Q: Which surface of the target, a bacterial DUF503 domain-containing protein, does this antibody Fv cover?

Target sequence: MVIGALLVDIHLPESCSLKAKRQHLRRLKDRLRNKLNVSIAEVGNNQLWQRTTVGICMIANEKRFVNQVLSKAVKQISEENGIVILDYSMEFF

Starting antibody: VH: QVQLVQSGAEVKKPGASVKVSCKAFGYTFTDHVIHWVRQAPGQGLEWVGWILPGNGKKRYAQKFQGRVTMTRDTSISTAYMELSRLRSDDTAVYYCARGKGLSLDYMLSWGQGTMVTVSS VL: DIQMTQSPSSVSASVGDRVTIACQASQYISKFLNWYQQRPGKAPQLLIYKASTLQSGVPSRFSGSGSGTDFTLTINSLQPEDFATYYCQQGYNDLLTFGGGTKLEIK

The predicted pose of the binder on its target:
């Protein structure tokens, strides 16, 4: 059993309000959940209009598979219009 | 081993354009951001912009908006930076640098630099 | 744009000395501050990222500290290969900026 955890630091350079940020993140989280078997939450910088930290996790039998899914999540986030990744990290348990 | 190999030195007249290439080796080109940074003789580092080779997403420093174009050719693992309407103060060494994956925070591997000289 | 101010612009020191270089951001940047070393005629190399984490292969005599707006690079027991120019760089947003550099010269 392997648990994977991914933290992603995100900048939203065009976000003009906390409401606009939350709407964008809701759409992002819904798209990720629809395509990947992952749990997703905003875990940091919740009060900032143009910054957030998103936590993503999953569980499976093999580290290689968990790594592949979390790497797909990073790629999908990087492709999202109106956001950029400042940093990310993965840990496996 | 990761390596970024840049095109050779260029001498240009004011008003011309220059296109510098940066060929990537030893890693999956589309998995890592490419930054461009320049350094005028005897001066500090100046960030020009970044490009994500996998999707072509890019941003430029405000100073270069309208004069710089960053592109890539994923079939040959090569990034390009083109600077137009050259001025004498564009004389500099131009570096490409690879980030850590898709993170935009910092630069890990640097090319050898390309000297661009703009003179009348 | 986030402006990065380095001080001093140059410093002379001897092998074995301890040197401290400061970097100040014009606004809050959390720990998204990186340090680079550039030897004459060479490309820059990453030394420290996220204010205090040493890049792989960097000697332990290098250390970084700070958060928010004020950051410090410290070199303990200078070696001959440490005479170079040092740059700070913020990565708090996707529009990166460098400090002006600090040239470390042999006394």
């Amino acid at each position: 059993m392997v648990i994977g955890a991914l933290l992603v630091d995100i900048h939203l350079p065009e976000s003009c309000s906390l409401k606009a940020k939350r709407q964008h993140l809701r759409r992002l989280k819904d798209r990720l959940r629809n395509k990947l078997n992952v749990s997703i939450a905003e875990v940091g910088n919740n009060q900032l209009w143009q910054r957030t930290t998103v936590g993503i996790c999953m569980i499976a039998n093999e580290k290689r598979f968990v790594n592949q899914v979390l790497s797909k999540a990073v790629k999908q986030i990087s492709e999202e219009n109106g956001i950029v990744i400042l940093d990310y990290s993965m840990e496996f348990f | 081993q990761v390596q970024l190999v840049q095109s050779g030195a260029e001498v240009k007249k004011p008003g011309a354009s220059v296109k510098v290439s940066c060929k990537a080796f030893g890693y999956t080109f589309t998995d890592h951001v490419i930054h461009w940074v320049r350094q005028a003789p005897g001066q500090g580092l100046e960030w020009v912009g970044w490009i994500l080779p996998g999707n072509g997403k890019k941003r430029y420093a405000q100073k270069f908006q309208g004069r710089v174009t960053m592109t890539r050719d994923t079939s040959i693992s090569t990034a390009y930076m083109e600077l137009s309407r050259l001025r004498s103060d564009d004389t500099a060494v131009y570096y490409c640098a690879r980030g850590k994956g898709l993170s935009l925070d910092y630069m890990l591997s640097w090319g050898q630099g390309t000297m661009v000289t703009v003179s009348s | 744009d986030i402006q990065m101010t380095q001080s001093p612009s140059s410093v002379s020191a001897s092998v074995g000395d301890r040197v401290t270089i400061a970097c100040q951001a014009s606004q809050y940047i959390s720990k998204f501050l990186n340090w680079y070393q550039q030897r004459p005629g060479k490309a820059p190399q990453l030394l420290i990222y996220k204010a205090s984490t040493l890049q792989s292969g960097v000697p332990s005599r290098f250390s970084g500290s700070g958060s928010g707006t004020d950051f410090t690079l410290t070199i303990n027991s200078l070696q001959p290969e440490d005479f170079a120019t040092y740059y700070c760089q913020q990565g708090y947003n996707d529009l990166l900026t460098f400090g002006g550099g600090t040239k470390l010269e042999i006394k």

A: It covers the strand from V84 to Y88, nearby strand residues including H11 and R51, and a helix bearing V74 and S78. Target residues have no prefix, while H: and L: mark the antibody's heavy and light chains, each numbered sequentially. All structures and outcomes here are computed, not measured.

Q: Each step is compared with the baseline, the best design so far. What does H:S103A in CDR-H3 do?

A: The modelled interaction gets much stronger, and this becomes the baseline. Serine hydrogen-bonds to D87, whereas alanine rests against it and keeps the Y88 contact. H:L104 loses its packing against I85, but H:K100 gains a salt bridge to D87 and a hydrogen bond to the Y88 backbone. Removing the hydroxyl may free D87 for that lysine.

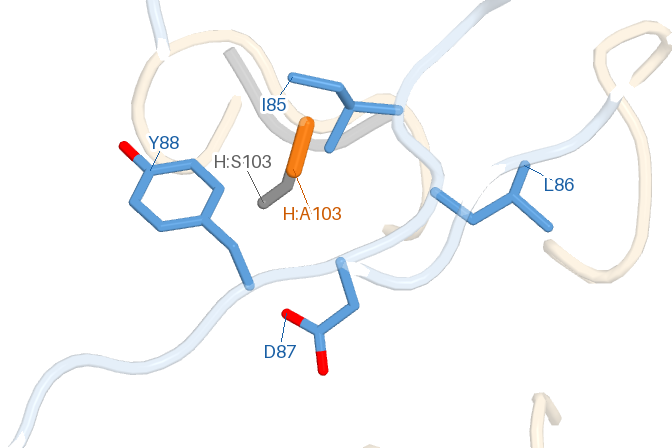
H:S103A beside D87 and Y88, with the old side chain gray, the new one orange and target residues blue. In every panel, a dashed line is a polar contact in that particular model; only those that persist from model to model count as bonds in the text.

Q: And H:A103R at the same position?

A: It is predicted to be damaging, so alanine stays. Arginine takes over the bonds from H:K100 to D87 and Y88. Although H:R59 now reaches P13 and L:F32 reaches D87, the long side chain seems mostly to replace existing interactions.

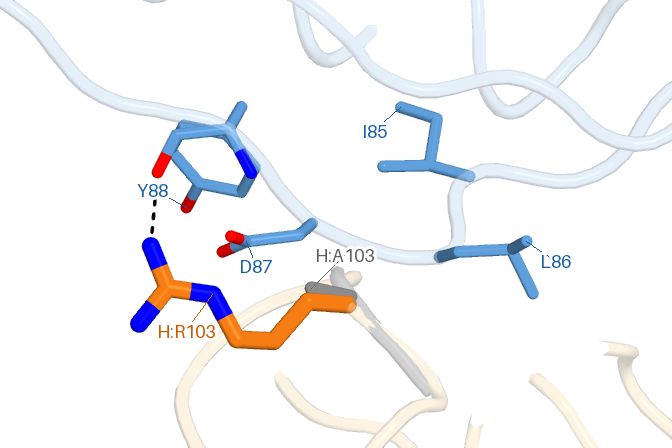
H:A103R alongside target residues I85 to Y88.

Q: What about H:L104D in CDR-H3 with L:F32L in CDR-L1?

A: Together they make the modelled interaction much weaker, and both are dropped. In the baseline, H:L104 covers V84 and pairs its backbone with I85, while L:F32 lies against D9 and R51. The variant cannot be placed reliably on the target. A charge beside hydrophobic V84 is plausibly costly, but the two effects cannot be separated.

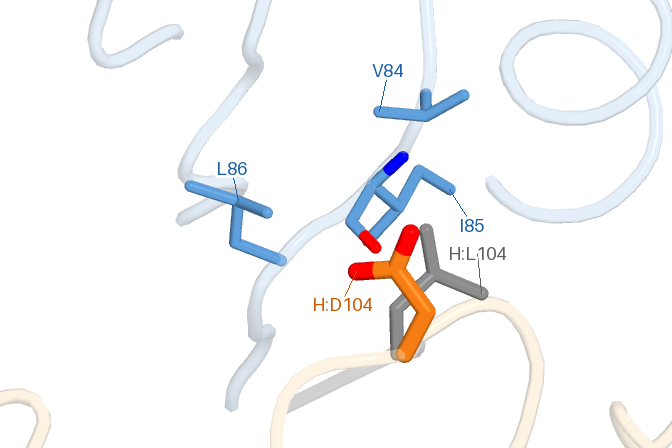
H:L104D laid onto the baseline pose near V84, I85 and L86.

Q: How does L:D94Q in CDR-L3 fare?

A: It is predicted to be severely damaging and is discarded. Aspartate sits against H11 and V84, and with glutamine the binding pose becomes uncertain. The site may need a shorter or acidic side chain, though the contacts do not establish why.

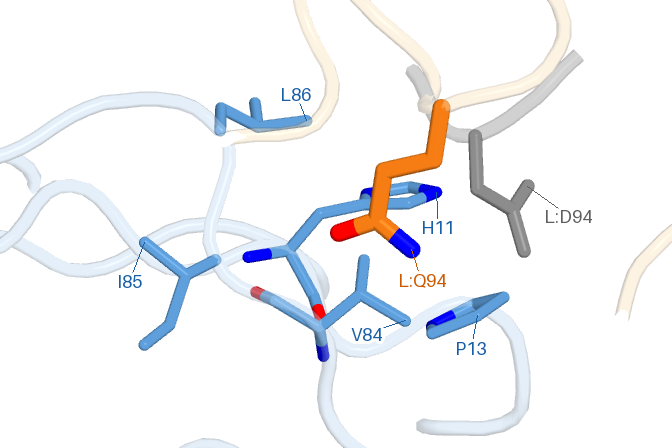
L:D94Q superimposed on the baseline pose near H11, P13 and V84.

Q: What happens with L:K50E in CDR-L2?

A: The modelled interaction gets far weaker, so lysine remains. It forms a salt bridge with D87, which glutamate would presumably repel. That is an inference, since the variant has no dependable pose.

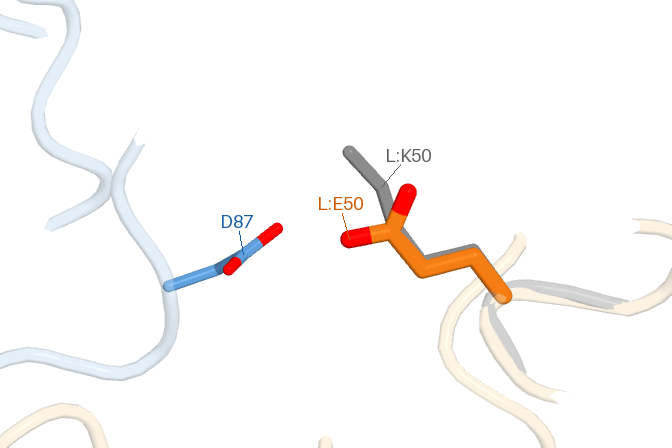
L:K50E placed on the baseline pose beside D87.

Q: And H:K100N together with H:D105Y, both in CDR-H3?

A: The pair is predicted to be advantageous and becomes the baseline. Asparagine gives up the lysine's bonds to D87 and Y88. Tyrosine keeps the backbone hydrogen bond to L86, lies against L86 and D87, and removes a negative charge beside D87. Nearby, H:L102 gains a backbone hydrogen bond to Y88 and H:L104 packs against I85 again, while H:A103 loses touch with D87. Relief of repulsion may outweigh the lost salt bridge, but this step isolates neither mutation.

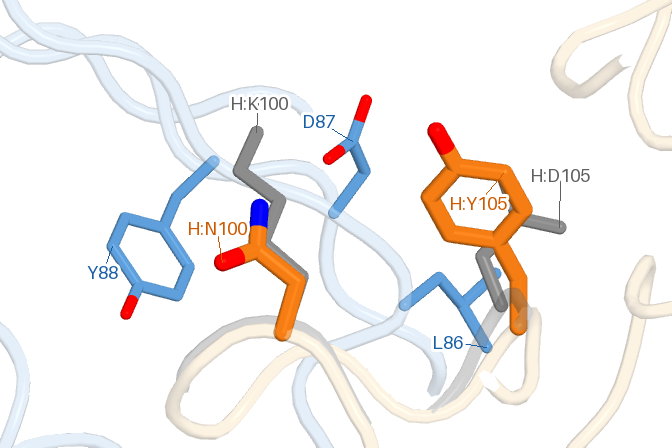
H:D105Y and H:K100N with target residues L86, D87 and Y88.

Q: What comes of H:N55T in CDR-H2 plus H:L102I in CDR-H3?

A: They weaken the modelled interaction, and neither is kept. Threonine largely loses the asparagine's contact with E79. Isoleucine still meets V74 and S78 and adds I85, but the backbone hydrogen bond to Y88 disappears. Either loss could matter, and a new hydrogen bond from L:D94 to H11 apparently does not compensate.

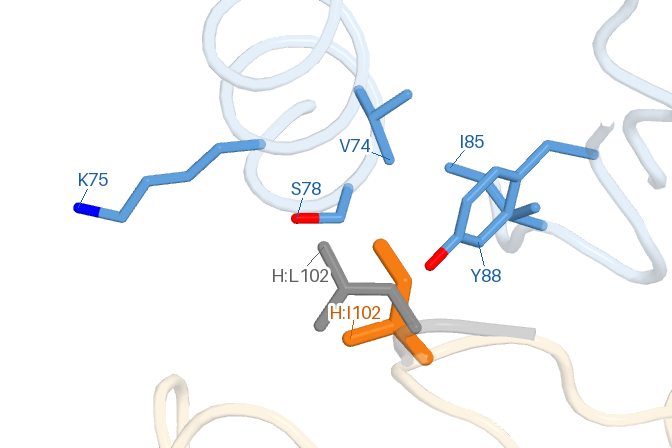
H:L102I among V74, K75, S78, I85 and Y88.

Q: What does L:F32K do?

A: It is predicted to be tolerated, with no clear gain, so the baseline stands. Phenylalanine touches D9, L86 and D87. Lysine keeps the L86 contact and forms a salt bridge with D9, while H:A103 regains D87. The charge pair may simply offset the lost ring packing.

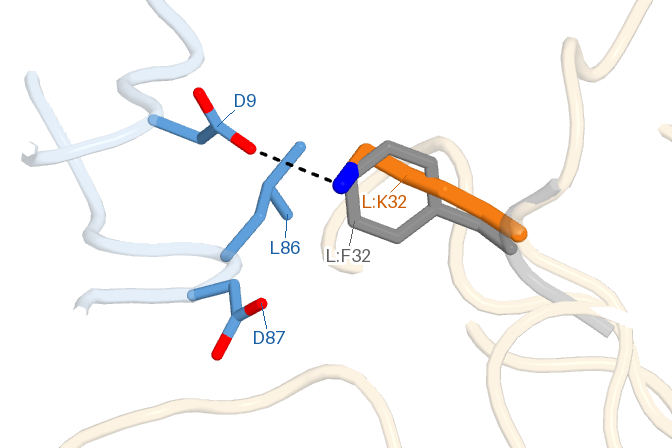
L:F32K near D9, L86 and D87.

Q: How about H:Y105L?

A: This makes the modelled interaction much stronger and is carried forward. Leucine retains the backbone hydrogen bond to L86 and the D87 contact, though it does not pack against L86. H:A103 meets D87 again, L:Y92 adds a hydrogen bond to R51, and H:L104 loses its I85 packing. A smaller nonpolar side chain may let the surrounding loops settle better.

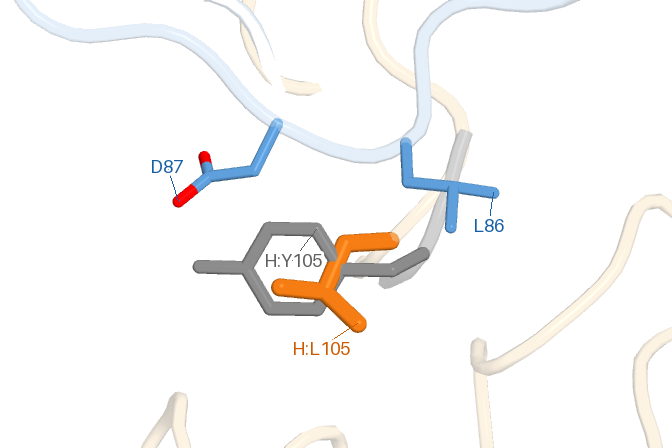
H:Y105L next to L86 and D87.

Q: What is the effect of H:D31Y in CDR-H1?

A: The modelled interaction stays about the same, and aspartate is retained. It has no consistent target contact, whereas tyrosine reaches S71 and K75. H:L52 also meets S78, and H:N55 meets E79. The contacts do not explain why this wider coverage of the helix brings no benefit.

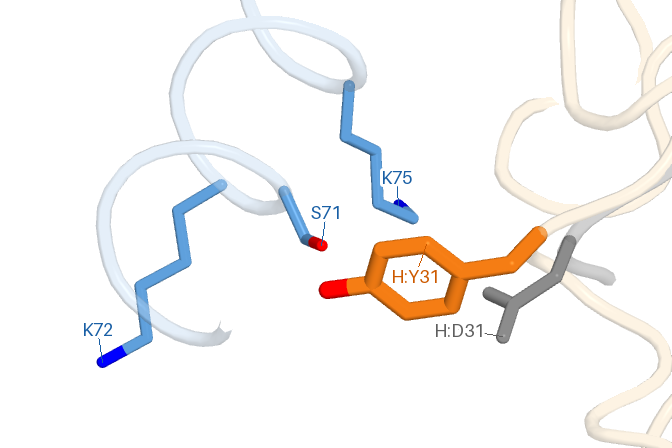
H:D31Y with target residues S71, K72 and K75.

Q: And H:N100H, back in CDR-H3?

A: Histidine is predicted to be tolerated, leaving the baseline unchanged. Both side chains only graze D87 and Y88, which suggests that neither contributes much.

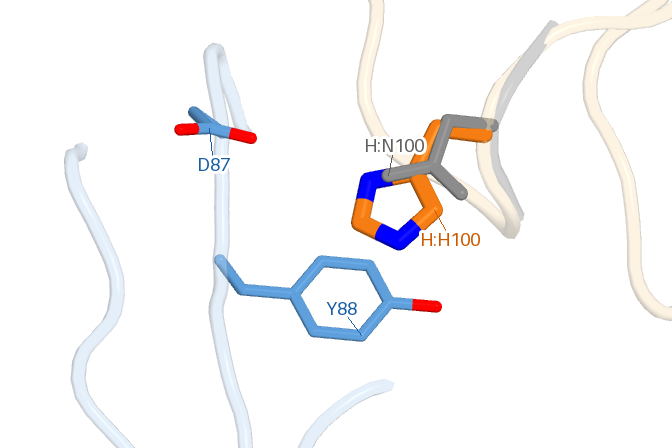
H:N100H near D87 and Y88.

Q: What does L:K50Y give?

A: A weaker modelled interaction, so lysine stays. Tyrosine loses the salt bridge and hardly reaches D87. Together with the glutamate result, this points to a preference for positive charge here.

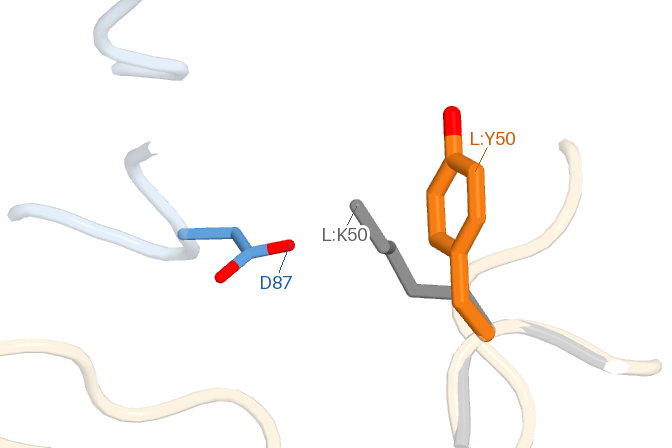
L:K50Y beside D87.

Q: How does L:F32Y compare?

A: It is predicted to be tolerated but offers no advantage, and is not adopted. The ring still rests on L86, and its contact with D9 becomes a hydrogen bond. That bond may only repay the cost of displacing water from the polar groups.

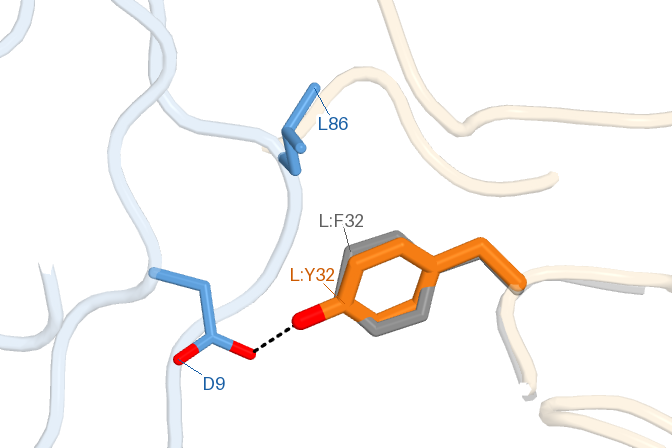
L:F32Y with D9 and L86.

Q: What about H:L105D?

A: The modelled interaction gets much weaker, and leucine is kept. The backbone hydrogen bond to L86 survives, but packing against D87 gives way to two neighbouring negative charges, and L:Y92 loses a hydrogen bond to R51. Repulsion is the likely cause.

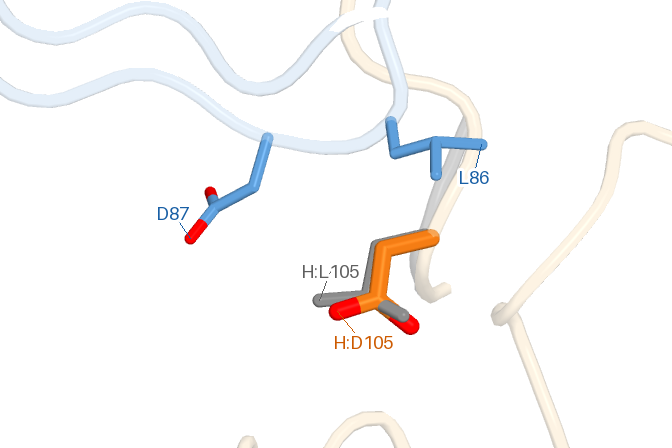
H:L105D alongside L86 and D87.

Q: And H:L105F?

A: Phenylalanine is predicted to be damaging, so the baseline holds. It keeps the L86 backbone bond and the D87 contact, and L:N93 even gains a contact with H11, so the contacts alone do not explain the decline. Since tyrosine also trails leucine, an aromatic ring may be too bulky or rigid here.

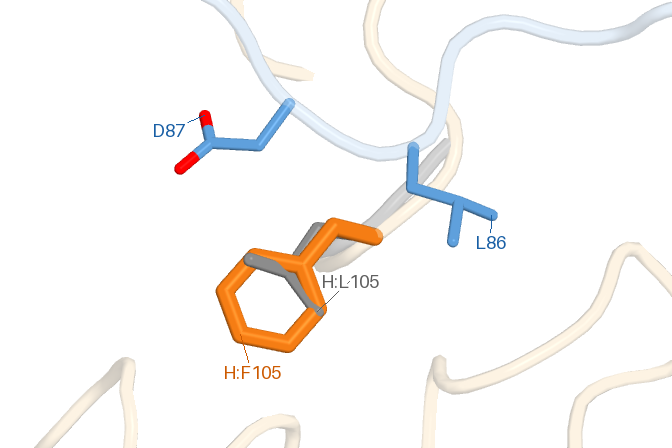
H:L105F beside L86 and D87.

Q: Which design comes out best overall?

A: The one carrying H:K100N, H:S103A and H:D105L, whose modelled interaction is much stronger than the start's. Its interface is predicted with confidence.

Its sequence: VH: QVQLVQSGAEVKKPGASVKVSCKAFGYTFTDHVIHWVRQAPGQGLEWVGWILPGNGKKRYAQKFQGRVTMTRDTSISTAYMELSRLRSDDTAVYYCARGNGLALLYMLSWGQGTMVTVSS VL: DIQMTQSPSSVSASVGDRVTIACQASQYISKFLNWYQQRPGKAPQLLIYKASTLQSGVPSRFSGSGSGTDFTLTINSLQPEDFATYYCQQGYNDLLTFGGGTKLEIK

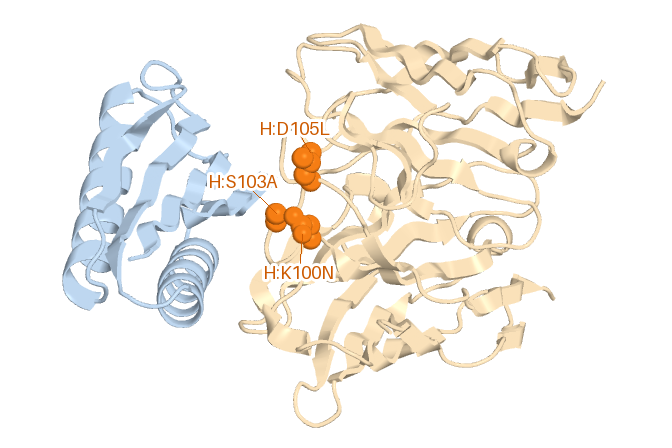
The whole final complex, with the target pale blue, the antibody pale orange and side chains that differ from the start as orange spheres.

Q: What does this target want from a binder?

A: The predictions favor a CDR-H3 that pairs its backbone with I85 and L86 and presents nonpolar side chains: a small alanine at H:103, leucine at H:104 over V84, and leucine at H:105 beside D87. H:L102 covers the helix, and L:K50 supplies a positive partner for D87. Aspartate is favored over glutamine at L:94. H:W50 against V84, H:K57 bonding to the backbone of S78, E80 and I83, and L:Y92 against R51 complete the interface, although no step varies them.

The predictions leave some freedom at H:31, H:100 and L:32, where the single mutations tried change little. They disfavor acidic residues facing D87, arginine or serine at H:103, and aromatic rings at H:105 or L:50. Aspartate at H:104 is also suspect, though it appears only in a paired step.